Our starting design is a helical minibinder of 89 residues, set against a nucleotidyltransferase domain-containing protein from a Candidatus Bathyarchaeota archaeon.

The target: MNYGRKRLEQLKNYRQIAQKVKEIVQKRLGNVEVYVFGSVIENKATASSDIDLLIITENIEKEEAQKLKAAIIESIDAPIELHITSKSSFENWYKKFITKMEKIA

The starting binder: QVEELERLLKEVIKLEEEDAAVPEPTPEISAALEELEEKLEKHLEKVSPLLSDDQRHFISYRIRKSRRRRRYRRRIARRIRFLQNILSQ

Structure prediction before any mutation:
Amino acid sequence: MNYGRKRLEQLKNYRQIAQKVKEIVQKRLGNVEVYVFGSVIENKATASSDIDLLIITENIEKEEAQKLKAAIIESIDAPIELHITSKSSFENWYKKFITKMEKIA
Amino acid sequence: QVEELERLLKEVIKLEEEDAAVPEPTPEISAALEELEEKLEKHLEKVSPLLSDDQRHFISYRIRKSRRRRRYRRRIARRIRFLQNILSQ
């Protein structure tokens, strides 16, 4: 099996993968917002690209965030990069650098 | 300071977008990105205590992603040159 072709197919199907991630996160954290950004939503992904996910939640400790990321990586065989932040950091910092995002319903 | 870090990050993002707009990487842009990313890394170390964990992660990841993308493009370019040499025989 060509590893690069598998990755490209996963990157094209990023919404399905992101929905699975959102389901896992909601079970652990309750109400969260999940956005996808980066090359996948701009149709510029290559075999070296990741599915970049921004998860917006409050009051998560560093250790718990790391455990959540590990659980997601173990559950989903896809090139996912997880960014977990607060609503305040999202509005006041991340938006300075990320101009295009797709919210996952 | 944090403002300088943000300025450097924006410069890296802008130059990456310019690089992505061209079909083939140039040595000049690659060198400029590496220099900017080294400055960004050094500045990140200086202001790290002022940042949240997620902010530090985002910047570090951005640099790693940029470098990975350039390595991938170089690998592809080498493979194309190799195939062109075979076809010219």

All structures and binding effects here are computed, and would need confirming by experiment.

The binder's third helix runs along the target. Its Asp53 pairs with target Lys62, and its Phe58 nestles among target Phe37, Trp93, Tyr94, Phe97 and Ile98. Binder Tyr61, Lys65 and Arg68 face the target's Asp50 and Asp52, while the first helix leans on target Phe97. Each candidate is compared with the baseline, the best design so far.

For the E6Q + D54K + Q55N candidate, predicted affinity falls far below the baseline. No reliable pose emerges, so we can only consider what is removed. Binder Glu6 pairs with target Lys96, Asp54 hydrogen-bonds to target Thr85 and Tyr94, and Gln55 rests on target Trp93. Neutralizing one acid and reversing the other's charge may disrupt both attachments.

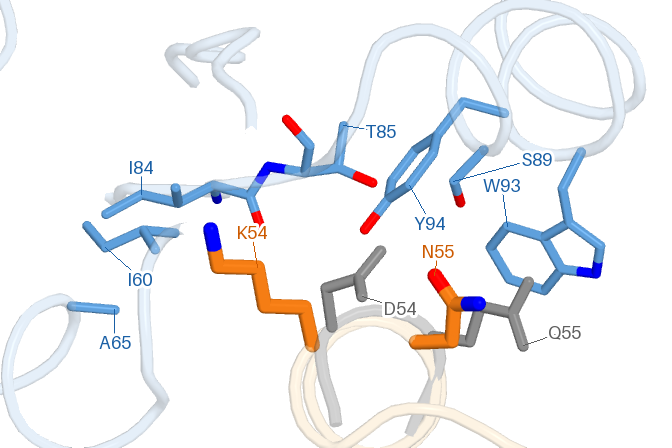
D54K + Q55N laid onto the earlier pose near target Thr85, Trp93 and Tyr94, with old side chains gray, new ones orange and target residues blue. In every panel, a dashed line is a polar contact in that particular model; some don't hold up in repeat predictions, and the text doesn't count them.

I13L + I76M + S88P is expected to leave affinity about intact, and the baseline stands. Leucine at binder position 13 meets target Phe97 just as isoleucine does, a reasonable exchange between equally sized hydrophobic groups. The other positions make no lasting target contact, before or after.

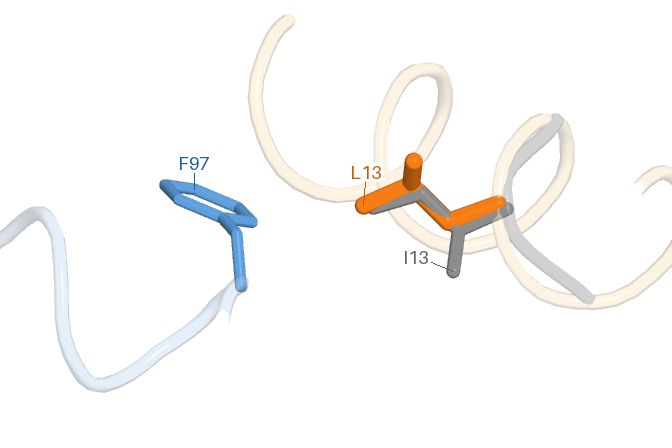
I13L beside target Phe97.

With I13V + D54A + R68Q, predicted binding goes down. The shorter Val13 only grazes target Phe97. Ala54 keeps the backbone hydrogen bond to target Tyr94 but cannot make the side-chain ones. Gln68 gives up arginine's salt bridge to target Asp50 and its bond to the Ser48 backbone. Binder Lys65 takes over both, perhaps cushioning the loss, but abandons target Asp52.

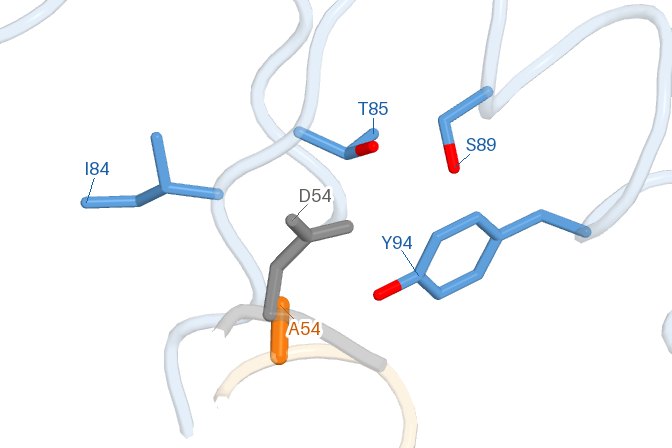
D54A with target Ile84, Thr85, Ser89 and Tyr94.

For the binder carrying Q55S + Y61M, modelled association is strongly disfavored. Ser55 still touches target Trp93, so suspicion falls on position 61. Tyrosine there hydrogen-bonds to target Asp50 and Asp52 and lies against Glu81 and His83 on the target's strands. Methionine, with neither ring nor hydroxyl, keeps only the Glu81 contact.

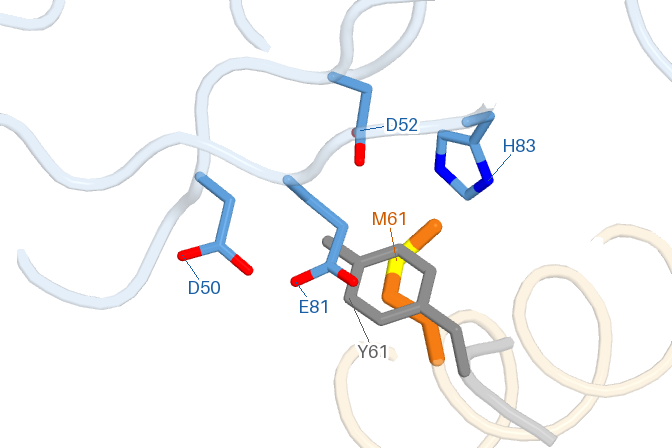
Y61M with target Asp50, Asp52, Glu81 and His83.

What happens with E6R + D54S + Y61Q is that predicted binding drops sharply. Arg6 puts a positive charge against target Lys96, where glutamate makes a salt bridge. Ser54 loses its hydrogen bonds, and Gln61 bonds to target Glu81 instead of the aspartates. Binder Lys10 and Ile13 also leave target Phe97, so the damage looks widespread.

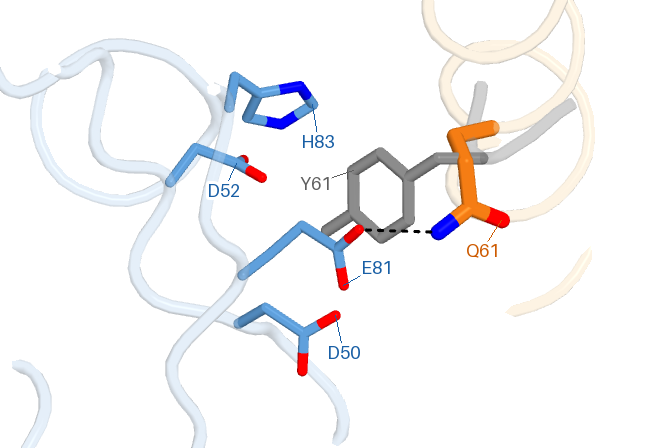
Y61Q near target Asp50, Asp52, Glu81 and His83.

The computed call for I13K + F58V + K65R is a large loss, with no trustworthy pose to inspect. Valine is probably too small for the aromatic pocket that binder Phe58 fills, and Lys13 brings charge to a hydrophobic contact with target Phe97. Arg65 at least preserves the charge that pairs with target Asp52.

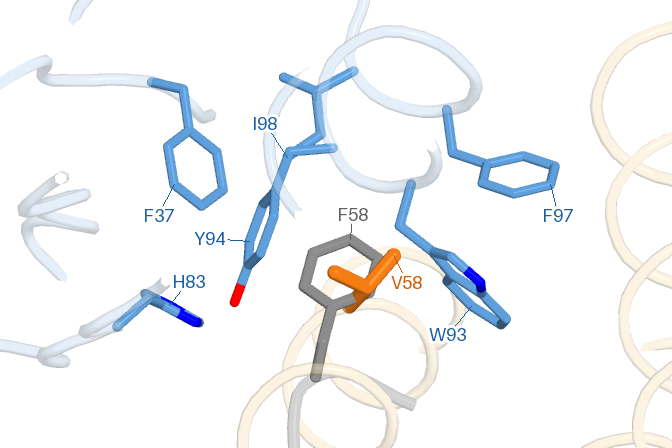
F58V with target Phe37, Trp93, Tyr94, Phe97 and Ile98.

For F58L + Y72N, predicted affinity falls steeply. Leu58 reaches target Trp93 and Tyr94 but misses Phe37, Phe97 and Ile98, suggesting that hydrophobicity alone cannot replace the ring. Further along the helix, Tyr72 covers the target loop from Thr46 to Ser48, whereas the small Asn72 merely brushes Ser48.

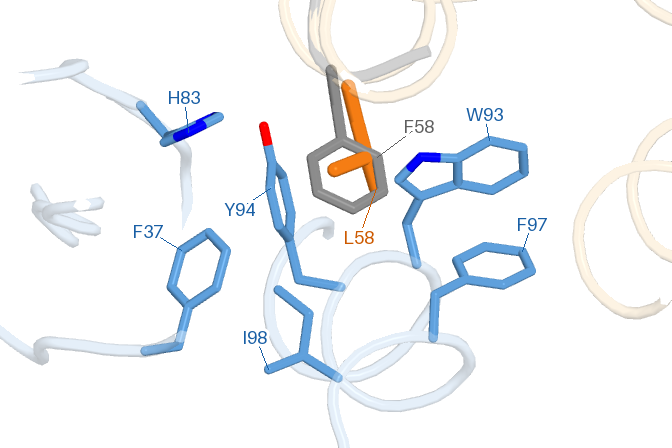
F58L among target Phe37, Trp93, Tyr94, Phe97 and Ile98.

Q55I + Y61F is expected to lower affinity greatly. Ile55 still rests on target Trp93, and Phe61 keeps tyrosine's packing but loses the hydrogen bonds to target Asp50 and Asp52. That points to the hydroxyl, a natural partner for carboxylates. We cannot isolate it, though, since position 55 changes too and binder Glu6 loses its bond to target Trp93.

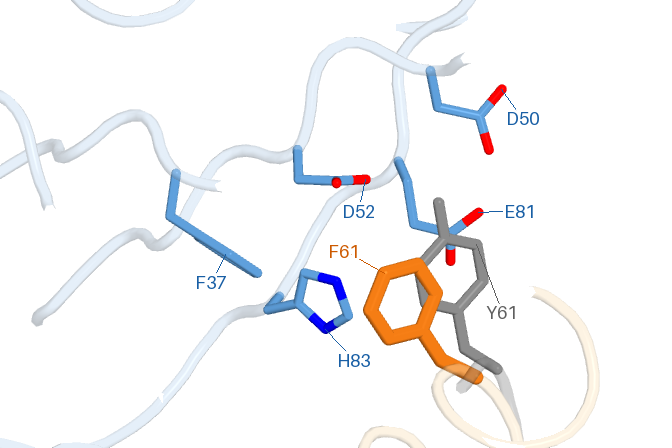
Y61F with target Phe37, Asp50, Asp52, Glu81 and His83.

With A20Q + H43E + R81A, predicted binding goes up, and these swaps become part of the baseline. They sit one in each binder helix, at positions without lasting target contact. Afterwards Gln20 just brushes target Lys44, and the others remain clear. The contacts do not explain the gain.

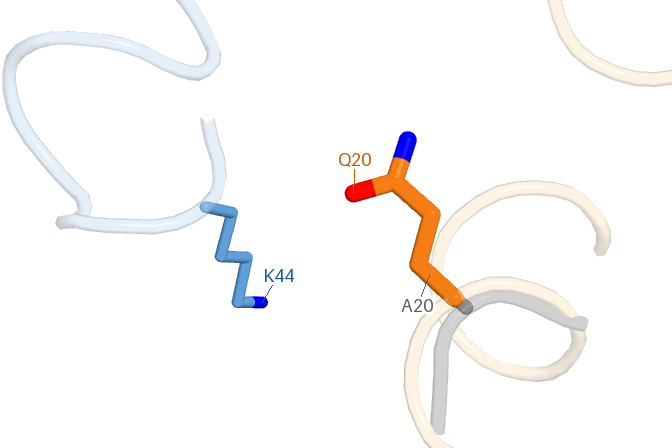
A20Q near target Lys44.

For the binder carrying K10T + F58I + Y61A, modelled association is heavily disfavored against this new baseline. Thr10 no longer reaches target Phe97. Ile58 retains only Phe37 and Tyr94 of the target's pocket, and Ala61 loses the bonds to the aspartates and scarcely reaches the strands. Shrinking both central aromatics probably leaves the interface underfilled.

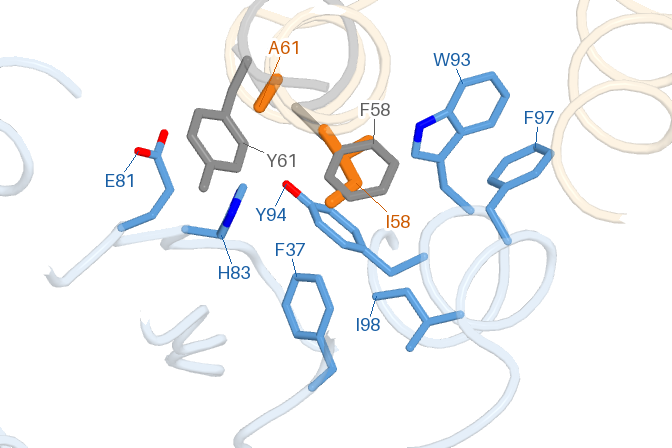
F58I + Y61A with target Phe37, Glu81, His83, Tyr94 and Phe97.

What happens with E6Q + L9F + D53N is that predicted binding plunges. Each acid becomes a neutral amide, removing the salt bridges to target Lys96 and Lys62, although Gln6 finds the Lys96 backbone. Phe9 touches target Phe97 as leucine does, but binder Lys10 and Ile13 lose that contact, perhaps displaced by the bulkier ring.

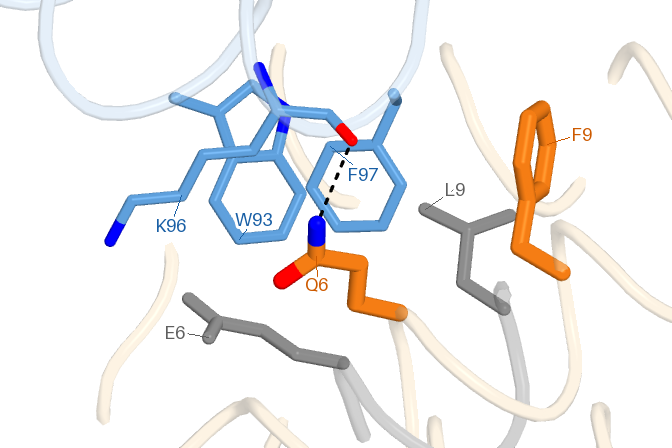
E6Q + L9F beside target Trp93, Lys96 and Phe97.

The computed call for E6A + D53N + Y72W is a heavy loss. The same salt bridges disappear, this time with binder Leu9 unchanged, which strengthens the case for the acids. Ala6 keeps only its contact with target Phe97. Trp72, despite its size, holds target Ala47 and Ser48 but loses Thr46.

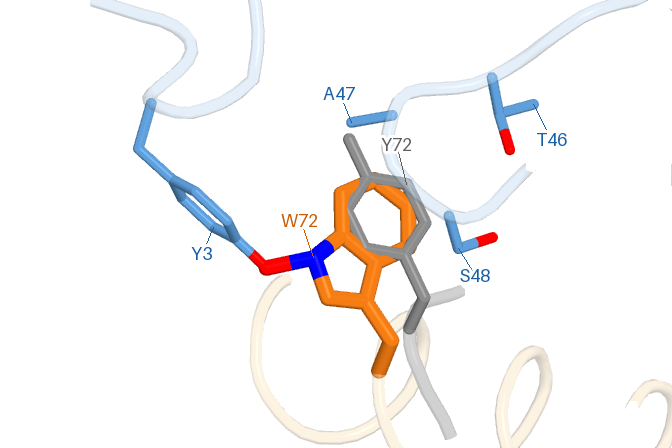
Y72W with target Tyr3, Thr46, Ala47 and Ser48.

For K10L + I13L, predicted affinity stays about level, and the swaps are not kept. Both leucines lie against target Phe97, as the original residues do. Binder Lys10 therefore seems to contribute through its hydrocarbon stem rather than its charge.

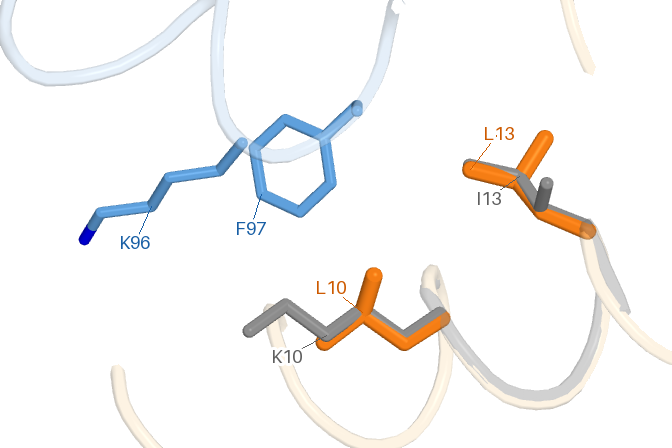
K10L + I13L beside target Lys96 and Phe97.

L9F + H57W + Y61K is expected to weaken binding considerably. Trp57 loses histidine's hydrogen bond to target Glu81. Lys61 forms a salt bridge with that glutamate but surrenders tyrosine's other contacts. Phe9 stays on target Phe97, while binder Lys10 again leaves it and Glu6 loses its bonds to target Trp93 and Lys96.

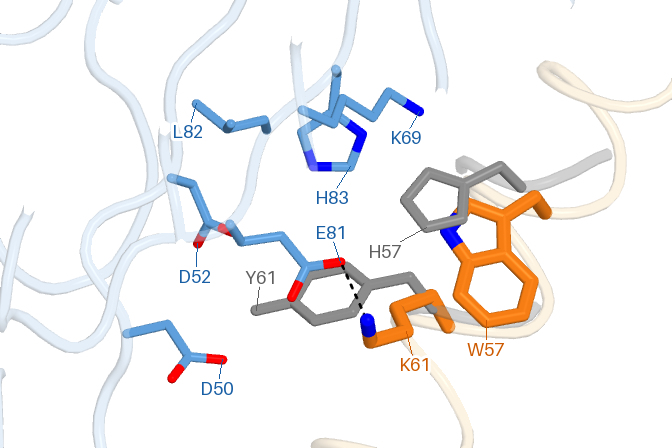
Y61K + H57W with target Asp50, Asp52, Glu81 and His83.

With D53N + F58L, predicted binding goes far down. Asn53 cannot form the salt bridge to target Lys62. Leu58 reaches target Phe97 this time, along with Trp93 and Tyr94, yet still misses Phe37 and Ile98. Either the lost charge or the incompletely filled pocket could be responsible.

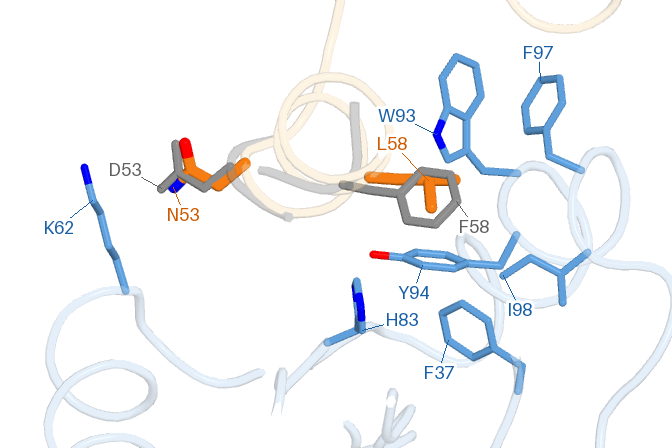
F58L + D53N with target Phe37, Lys62, Trp93, Tyr94, Phe97 and Ile98.

For the binder carrying K10L + Q55F + Y61K, modelled association is much less favorable. Leu10 keeps its contact with target Phe97, Phe55 spreads from target Trp93 onto Tyr94 and Phe97, and Lys61 pairs with target Asp50 and Asp52. But the pose shifts, and binder Asp54 loses its bond to target Thr85. Attractive new contacts apparently cannot make up for the original fit.

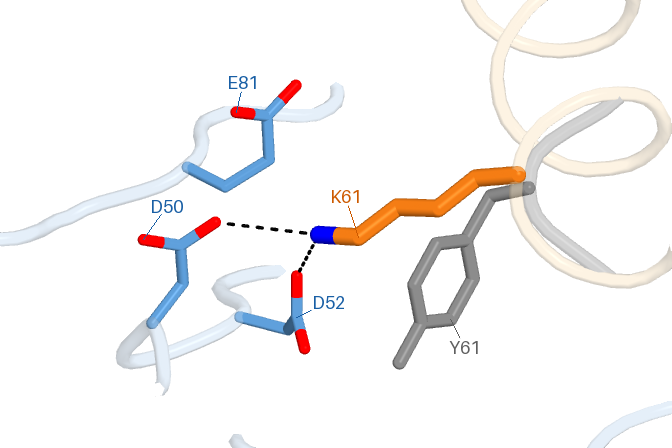
Y61K near target Asp50, Asp52 and Glu81, with the old binder laid onto the new pose.

What happens with V22Q + S52P is that predicted binding goes up, and both swaps join the baseline. These binder loop positions have no lasting target contact, before or after. However, binder Asp54 now packs against target Tyr94, and Gln55 gains hydrogen bonds to target Ser89 and Trp93. Proline may stiffen the approach to the third helix, though neither swap is tested alone.

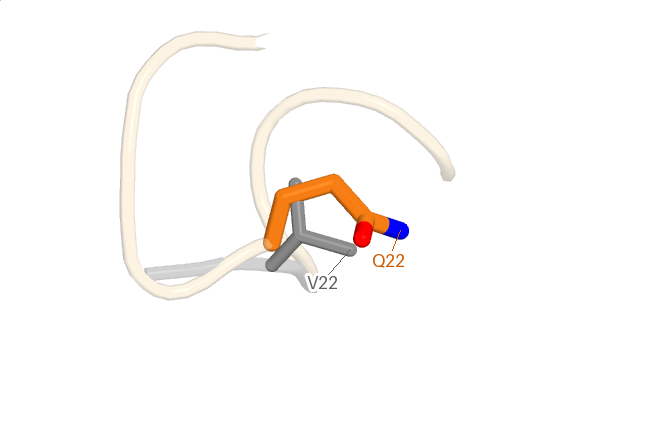
V22Q, with no target residue close enough to be drawn.

That gives us the best design overall, carrying A20Q + V22Q + H43E + S52P + R81A. It is predicted to bind far better than the start, with a confidently modelled interface.

Its sequence: QVEELERLLKEVIKLEEEDQAQPEPTPEISAALEELEEKLEKELEKVSPLLPDDQRHFISYRIRKSRRRRRYRRRIARRIAFLQNILSQ

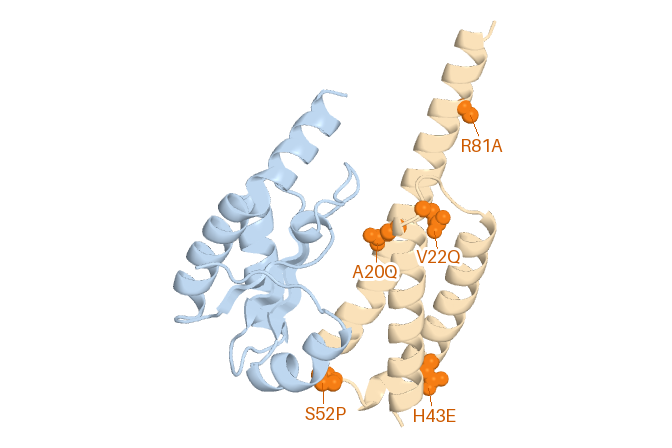
The final complex, with the target pale blue, the binder pale orange and side chains that differ from the start as orange spheres.

So what does this target want? Since swaps always come in groups, individual roles remain inferences. At the center, the predictions favor binder Phe58 filling the aromatic pocket and Tyr61 offering both a ring to the target's strands and a hydroxyl to its aspartates. They favor acids at binder positions 6 and 53, facing target Lys96 and Lys62, with Asp54, Gln55 and His57 supplying hydrogen bonds.

Further out, they favor keeping binder Lys65 and Arg68 opposite the target's aspartates, and Tyr72 on the neighboring loop. Target Phe97 appears to want medium-sized hydrocarbon surfaces from binder positions 9, 10 and 13, with leucine accepted at each.

The predictions argue against shrinking the central aromatics, neutralizing or reversing the acids, and adding bulk at binder position 9. What they favor is preserving the existing contacts and exploring the helices and loops around them, where the gains here arise.